# Substitutions in a minibinder against 5-formyltetrahydrofolate cyclo-ligase

The target is 5-formyltetrahydrofolate cyclo-ligase from Thalassospira xiamenensis: MADNEHQFASPPCFMHEIDPAYFGTVHVQTQQEIDVARWRNAERERLIGLCKSLPRQHQREASRSICLSINLVIGEIQKGPVGFFWPIDGQVNLISLMEEMSLESLEVALPKKRPNQAEVCFYRWNIGDSLFVGEEGAPVYCEGDQVFPQIVLVPITAFDNDRFFLEGKEKVYNKYLRNIDQKPYVIGVGYNFQNIKTIYPQYDDIQLDLVVTESGPVAWE

The starting design is a 66-residue minibinder: SLTNPEKLDRLDATARQVPPGAFADFPARTVRFLRGEAAAATTPEQARNVDRQIRDAFELLDLQAR

Here is the predicted structure of the unmutated complex.
């Protein structure tokens, strides 16, 4: 991140001082927002390092425990298509769960970013369908019809005690969830060590409905 | 062989001995949910599904105890 936002001798932007309605046109980063972003980047790097250093046996056992918990949790949640965001940066891998759900005739869906769109759309996936892995491990292409998941599983880099989360720098989950009309039930998936006290939530952060770790769901109400 | 309600009595007993993780009272909640599912099951397929969920819950508790 460039530090040039701190280089101005005068107020860096006049826009937020001009009109209270300004919040609807251009957002100017405050110093607090800049400091939080810098801190979040450091936390991402630290936690990504921990994820990538996990022993393989720990990863397998944690993934199995998480998959078992999700299967039980989804049984209590209203049935519908389940969307799987792809893991990046050593995040928990749920591919086997996706395959198990498809084999059990549950409707599963994968995200695809379309050209000239900021948000992803979800497309039905069935076991045996072609799957291509794009940049950062995200699927590039799915062959199925577009669907709107009732439940989405988001592998995360960090979550806090109020179920706010850190994701990759592209904010793929945030962009999707902020722009969809009918919001799904959002389940964050991670390791216990990814629980931090706070991400310092900002005005545009989204709260997960549930977090599932190798210890099960967090504070499920 | 055990019925699903009998399996759930055993699951409940096991869940009480394995402390929940740092998060939520999920074992007790799961037992309550599965008892409802077992009571509502009217087809063999529904009963097999409950049995599978009970087995998954036992495996989960075993992994948590490690």

The site centres on a target helix that presents nonpolar L68, L72 and V73 between charged R64 and E76, beside a loop carrying S215, P217 and W220. The binder meets it with its second and third helices. All structures and binding effects described here are computed rather than measured. Each step modifies the template, meaning the best design so far, and substitutions always refer to the binder.

## R29A and F33L

Binder R29 forms a salt bridge with target E76, lies against W220 and hydrogen-bonds to its backbone, while binder F33 covers target G75 and E76. Through R29A and F33L, predicted affinity falls sharply. The variant has no reliable placement on the target, plausibly because alanine supplies neither charge nor reach and leucine covers less surface than phenylalanine.

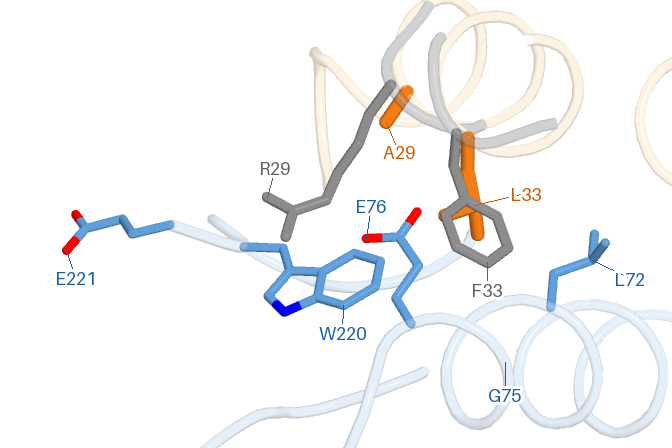
R29A and F33L near target G75, E76 and W220, with old side chains gray, new ones orange and target residues blue. Here and below, any dashes link polar atoms that lie close in one sampled model; the text follows the consensus of the predictions, so the two can differ.

## A22P and T30V

Binder A22 has no steady target contact, and binder T30 rests on target L72. Were the binder to take on A22P and T30V, the predicted result would be a large loss of binding. No dependable complex emerges. Proline restricts the backbone and valine removes a hydroxyl, but their effects cannot be separated here.

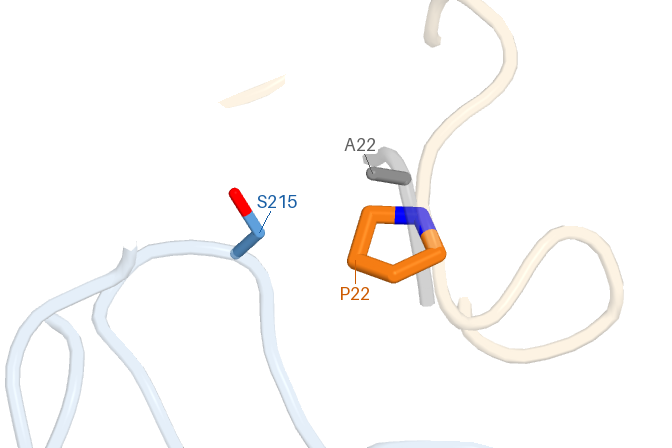
A22P near target S215.

## Q17R and D56N

Binder Q17, in the first helix, makes no lasting contact, whereas binder D56 lies against target L68. The Q17R and D56N variant is predicted to be a much weaker binder than the template. Its position is uncertain. Both substitutions make the binder more positive, but the original contacts do not explain the loss.

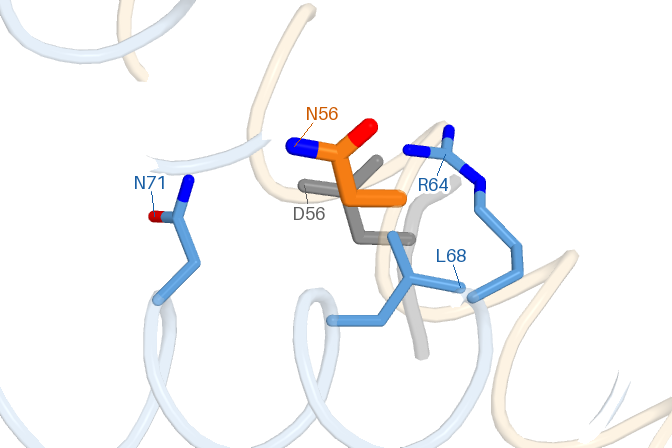
D56N near target R64, L68 and N71.

## A24G, V31T and D56N

Neither A24 nor V31 of the binder steadily touches the target, and D56 meets target L68. In my reading, A24G, V31T and D56N together are a large predicted loss for binding. The variant docks unconvincingly. Glycine and a more polar residue might unsettle the second helix, though no single cause is established.

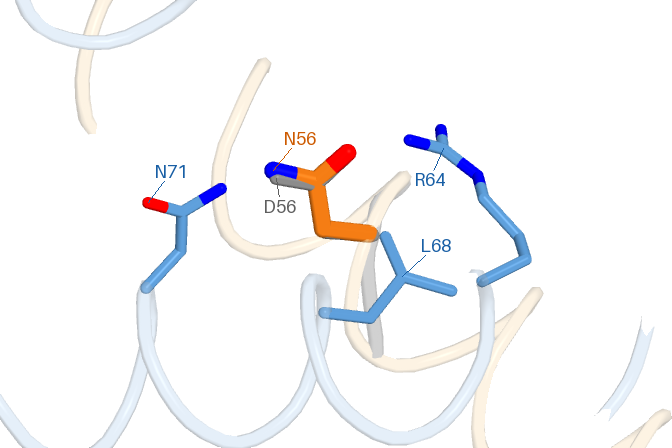
D56N beside target R64, L68 and N71.

## R29E, A57F and R66N

Binder R29 pairs with target E76, A57 grazes target L72, and the terminal R66 pairs with target E61. With R29E, A57F and R66N, the modelled grip loosens greatly. No credible arrangement is found. Both arginine salt bridges become impossible, and the new glutamate would probably repel target E76.

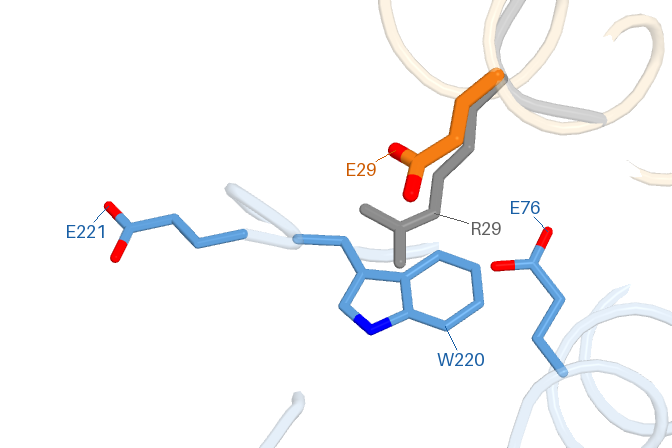
R29E near target E76, W220 and E221.

## D56Q, A57I and L63K

In the binder's third helix, D56 touches target L68, A57 brushes target L72, and L63 lies against target R64 and S65. Through D56Q, A57I and L63K, predicted affinity drops steeply. The complex is poorly defined. Lysine would bring positive charge beside target R64, and isoleucine might crowd target L72.

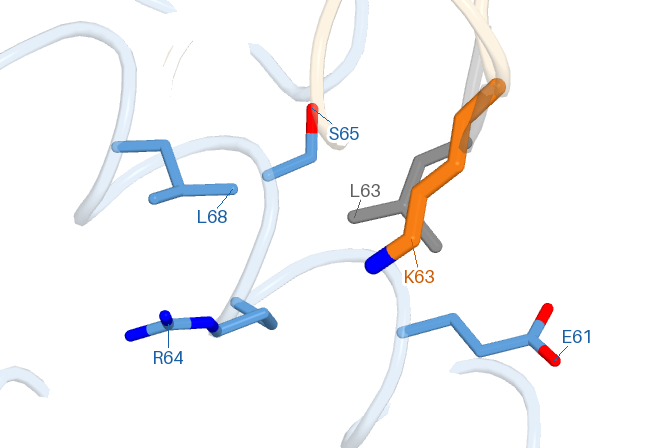
L63K near target E61, R64, S65 and L68.

## F26R and L60V

Binder F26 nestles among target S69, L72, V73, P217 and W220, and binder L60 contacts target S65 and L68. Were the binder to adopt F26R and L60V, the expected result would be a severe loss of binding. No reliable placement remains. Arginine likely suits this largely nonpolar pocket poorly, and valine has less reach than leucine.

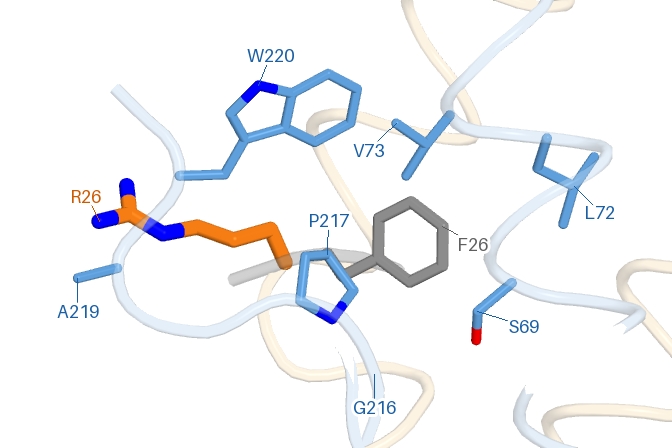
F26R among target S69, L72, V73, P217 and W220.

## A24F, R29V and R66K

Binder A24 has no steady partner, R29 engages target E76 and W220, and R66 pairs with target E61. The A24F, R29V and R66K variant is predicted to bind far more weakly than the template. Its orientation is unresolved. Lysine preserves the terminal charge, so suspicion falls more on valine, which cannot reproduce the polar bonds of R29, or on the added phenylalanine.

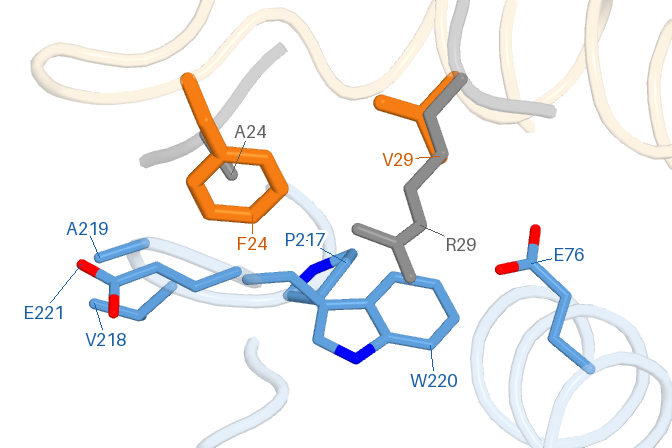
R29V and A24F near target E76, P217, W220 and E221.

## F26V and R29I

Binder F26 occupies the pocket beside target V73 and P217, and R29 links target E76 to W220. I read F26V and R29I as a heavy predicted loss for binding. No trustworthy complex results. Both replacements are hydrophobic, but valine probably underfills the pocket and isoleucine cannot form a salt bridge.

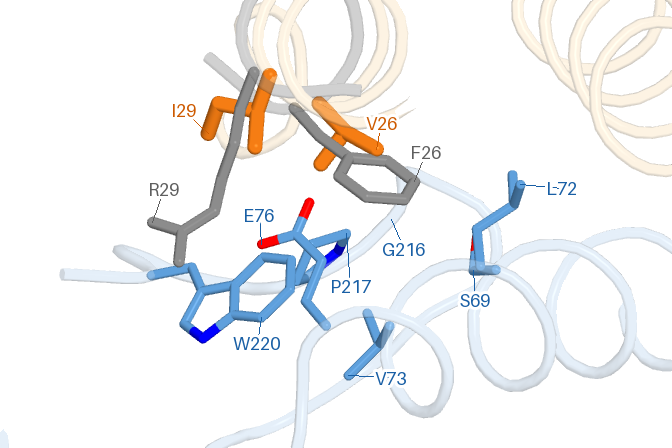
F26V and R29I near target L72, V73, E76, P217 and W220.

## A24V and L60T

Binder A24 lacks a steady contact, while L60 sits against target S65 and L68. The modelled grip of the A24V and L60T variant loosens markedly. Its placement is unreliable. Threonine, like the valine tried at position 60, is short and branches close to the backbone, so it may leave target L68 poorly covered.

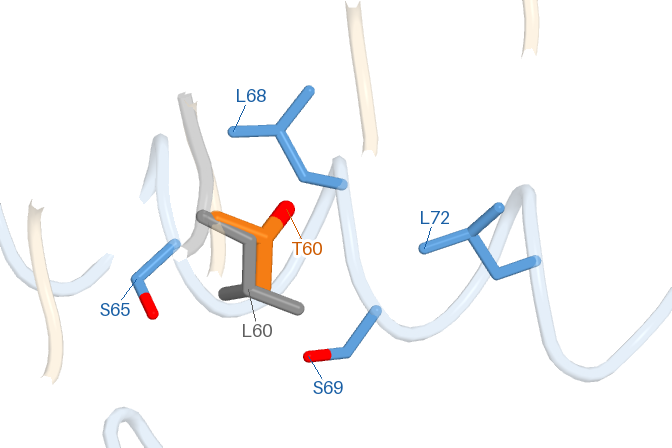
L60T near target S65, L68, S69 and L72.

## A24G and T30V

Binder A24 does not consistently reach the target, and T30 touches target L72. Through A24G and T30V, predicted affinity falls a long way. The variant finds no convincing position, and the starting design remains the template. Both variants carrying T30V fare badly, although valine should suit a leucine neighbour. The hydroxyl may matter, but the contacts do not show how.

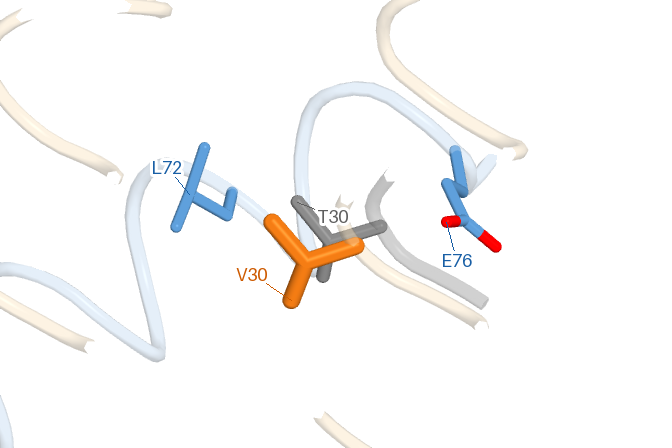
T30V near target L72 and E76.

## A22P, V50T and D56N

Binder A22 and V50 make no steady target contact, and D56 lies on target L68. Were the binder to take on A22P, V50T and D56N, the predicted result would be an improvement in binding. All three are carried into the new template.

Binder N56 still meets target L68, and neither P22 nor T50 gains a steady partner, so the contacts do not explain the gain. A neutral amide may sit more comfortably against leucine than a carboxylate does. However, D56N and A22P both appear in earlier losing variants, so any benefit seems to depend on the accompanying substitutions.

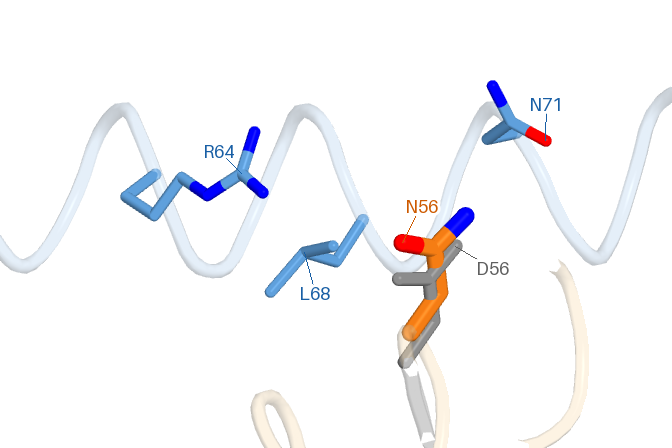
D56N with target R64, L68 and N71.

## A24G and P27M

Neither A24 nor P27, both in the binder's second helix, has a steady target contact. The A24G and P27M variant is predicted to be a much stronger binder than the template, and it becomes the template in turn.

Binder G24 still has no steady partner, and M27 only skims target L72. The larger changes lie elsewhere. Binder E37 gains a hydrogen bond to target Q78, L60 reaches target S69, and Q64 bonds to the backbone of target E214. Binder F23 loses its contact with target S215, and R66 its salt bridge with target E61.

Replacing proline restores a backbone hydrogen-bond donor, which may let the helix settle differently against the target. Neither substitution is tested alone, however, and A24G also occurs in two losing variants.

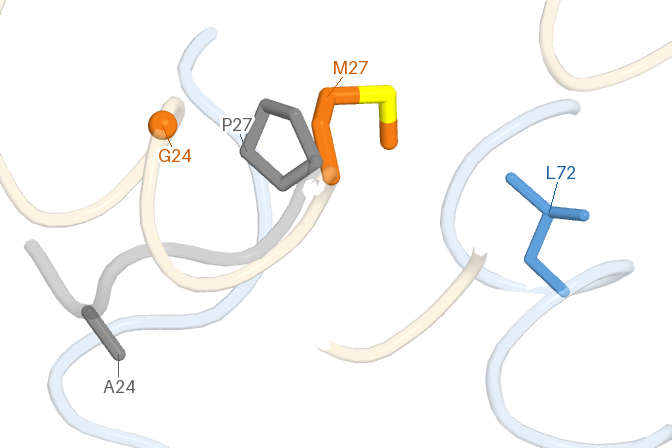
A24G and P27M with target L72.

## M27I and R29N

Binder M27 grazes target L72. Binder R29 now lies against target E76 and W220, forms a salt bridge with E76, and bonds to the backbone of W220 and E221. I take M27I and R29N to be a large predicted loss for binding, and the template stands.

Binder I27 retains the light contact with target L72, but N29 scarcely reaches target E76. Binder F26 also loses target S69 and W220, and E37 its bond to target Q78. Asparagine is probably too short, as well as uncharged, to replace an arginine that helps seat the whole helix.

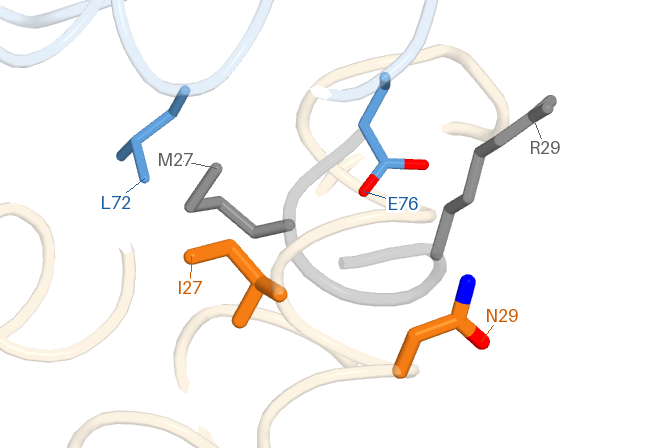
R29N and M27I near target L72 and E76.

## P22G, R29P and A57N

Binder P22 brushes target P217, R29 holds target E76, W220 and E221, and A57 now rests against target L72. With P22G, R29P and A57N, the modelled grip loosens greatly. No dependable complex is obtained. Proline removes the arginine's bonds and may distort the helix, while asparagine brings a larger, polar group against target L72.

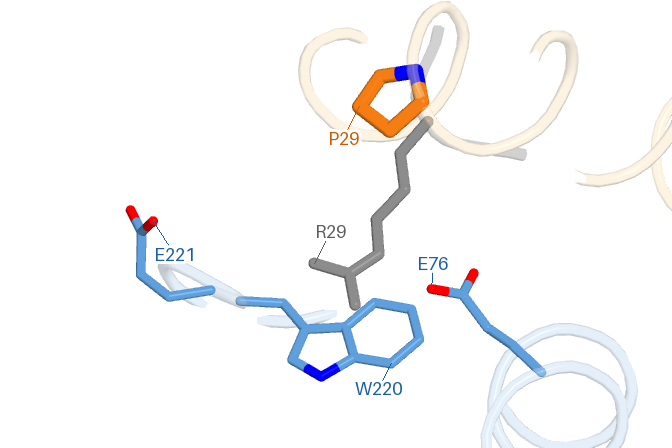
R29P near target E76, W220 and E221.

## The resulting design

The best design carries A22P, A24G, P27M, V50T and D56N: SLTNPEKLDRLDATARQVPPGPFGDFMARTVRFLRGEAAAATTPEQARNTDRQIRNAFELLDLQAR

It is predicted to bind far better than the starting design, with a confidently modelled interface.

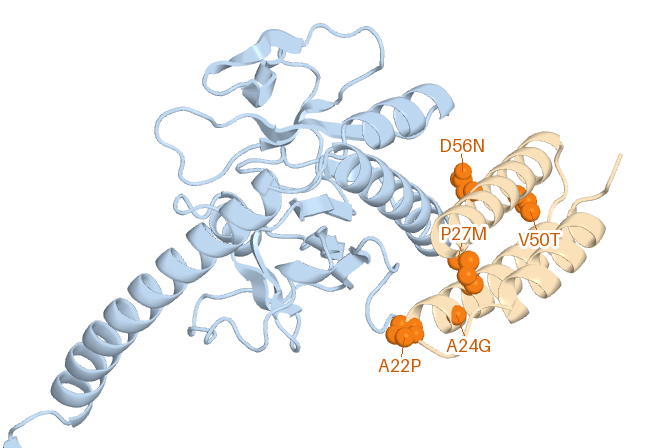
The whole final complex, with the target pale blue, the binder pale orange and side chains that differ from the start as orange spheres.

## What the target asks of a binder

The predictions favor a large aromatic residue at binder position 26, filling the pocket around target L72, V73, P217 and W220, and arginine at 29, joining target E76 to the backbone of W220 and E221. Every variant replacing either is predicted to bind far worse, although each includes other substitutions.

Around these, the favored binder covers target L68 and L72 with T30, Q53, N56, a small A57 and a full-length L60, while F33 covers target G75 and E76. Polar residues secure the rim: binder E59 and R52 form salt bridges with target R64 and E104, respectively, and binder E37, Q53 and Q64 hydrogen-bond to target Q78 and the backbone of N71 and E214, respectively.

The predictions argue against charge or a small side chain at binder position 26, any loss of reach or positive charge at 29, and shortening at 60. More tentatively, they disfavor valine at 30, larger residues at 57 and lysine at 63. They also favor exploring positions with little direct contact, since both predicted gains involve them, including the replacement of proline at 27.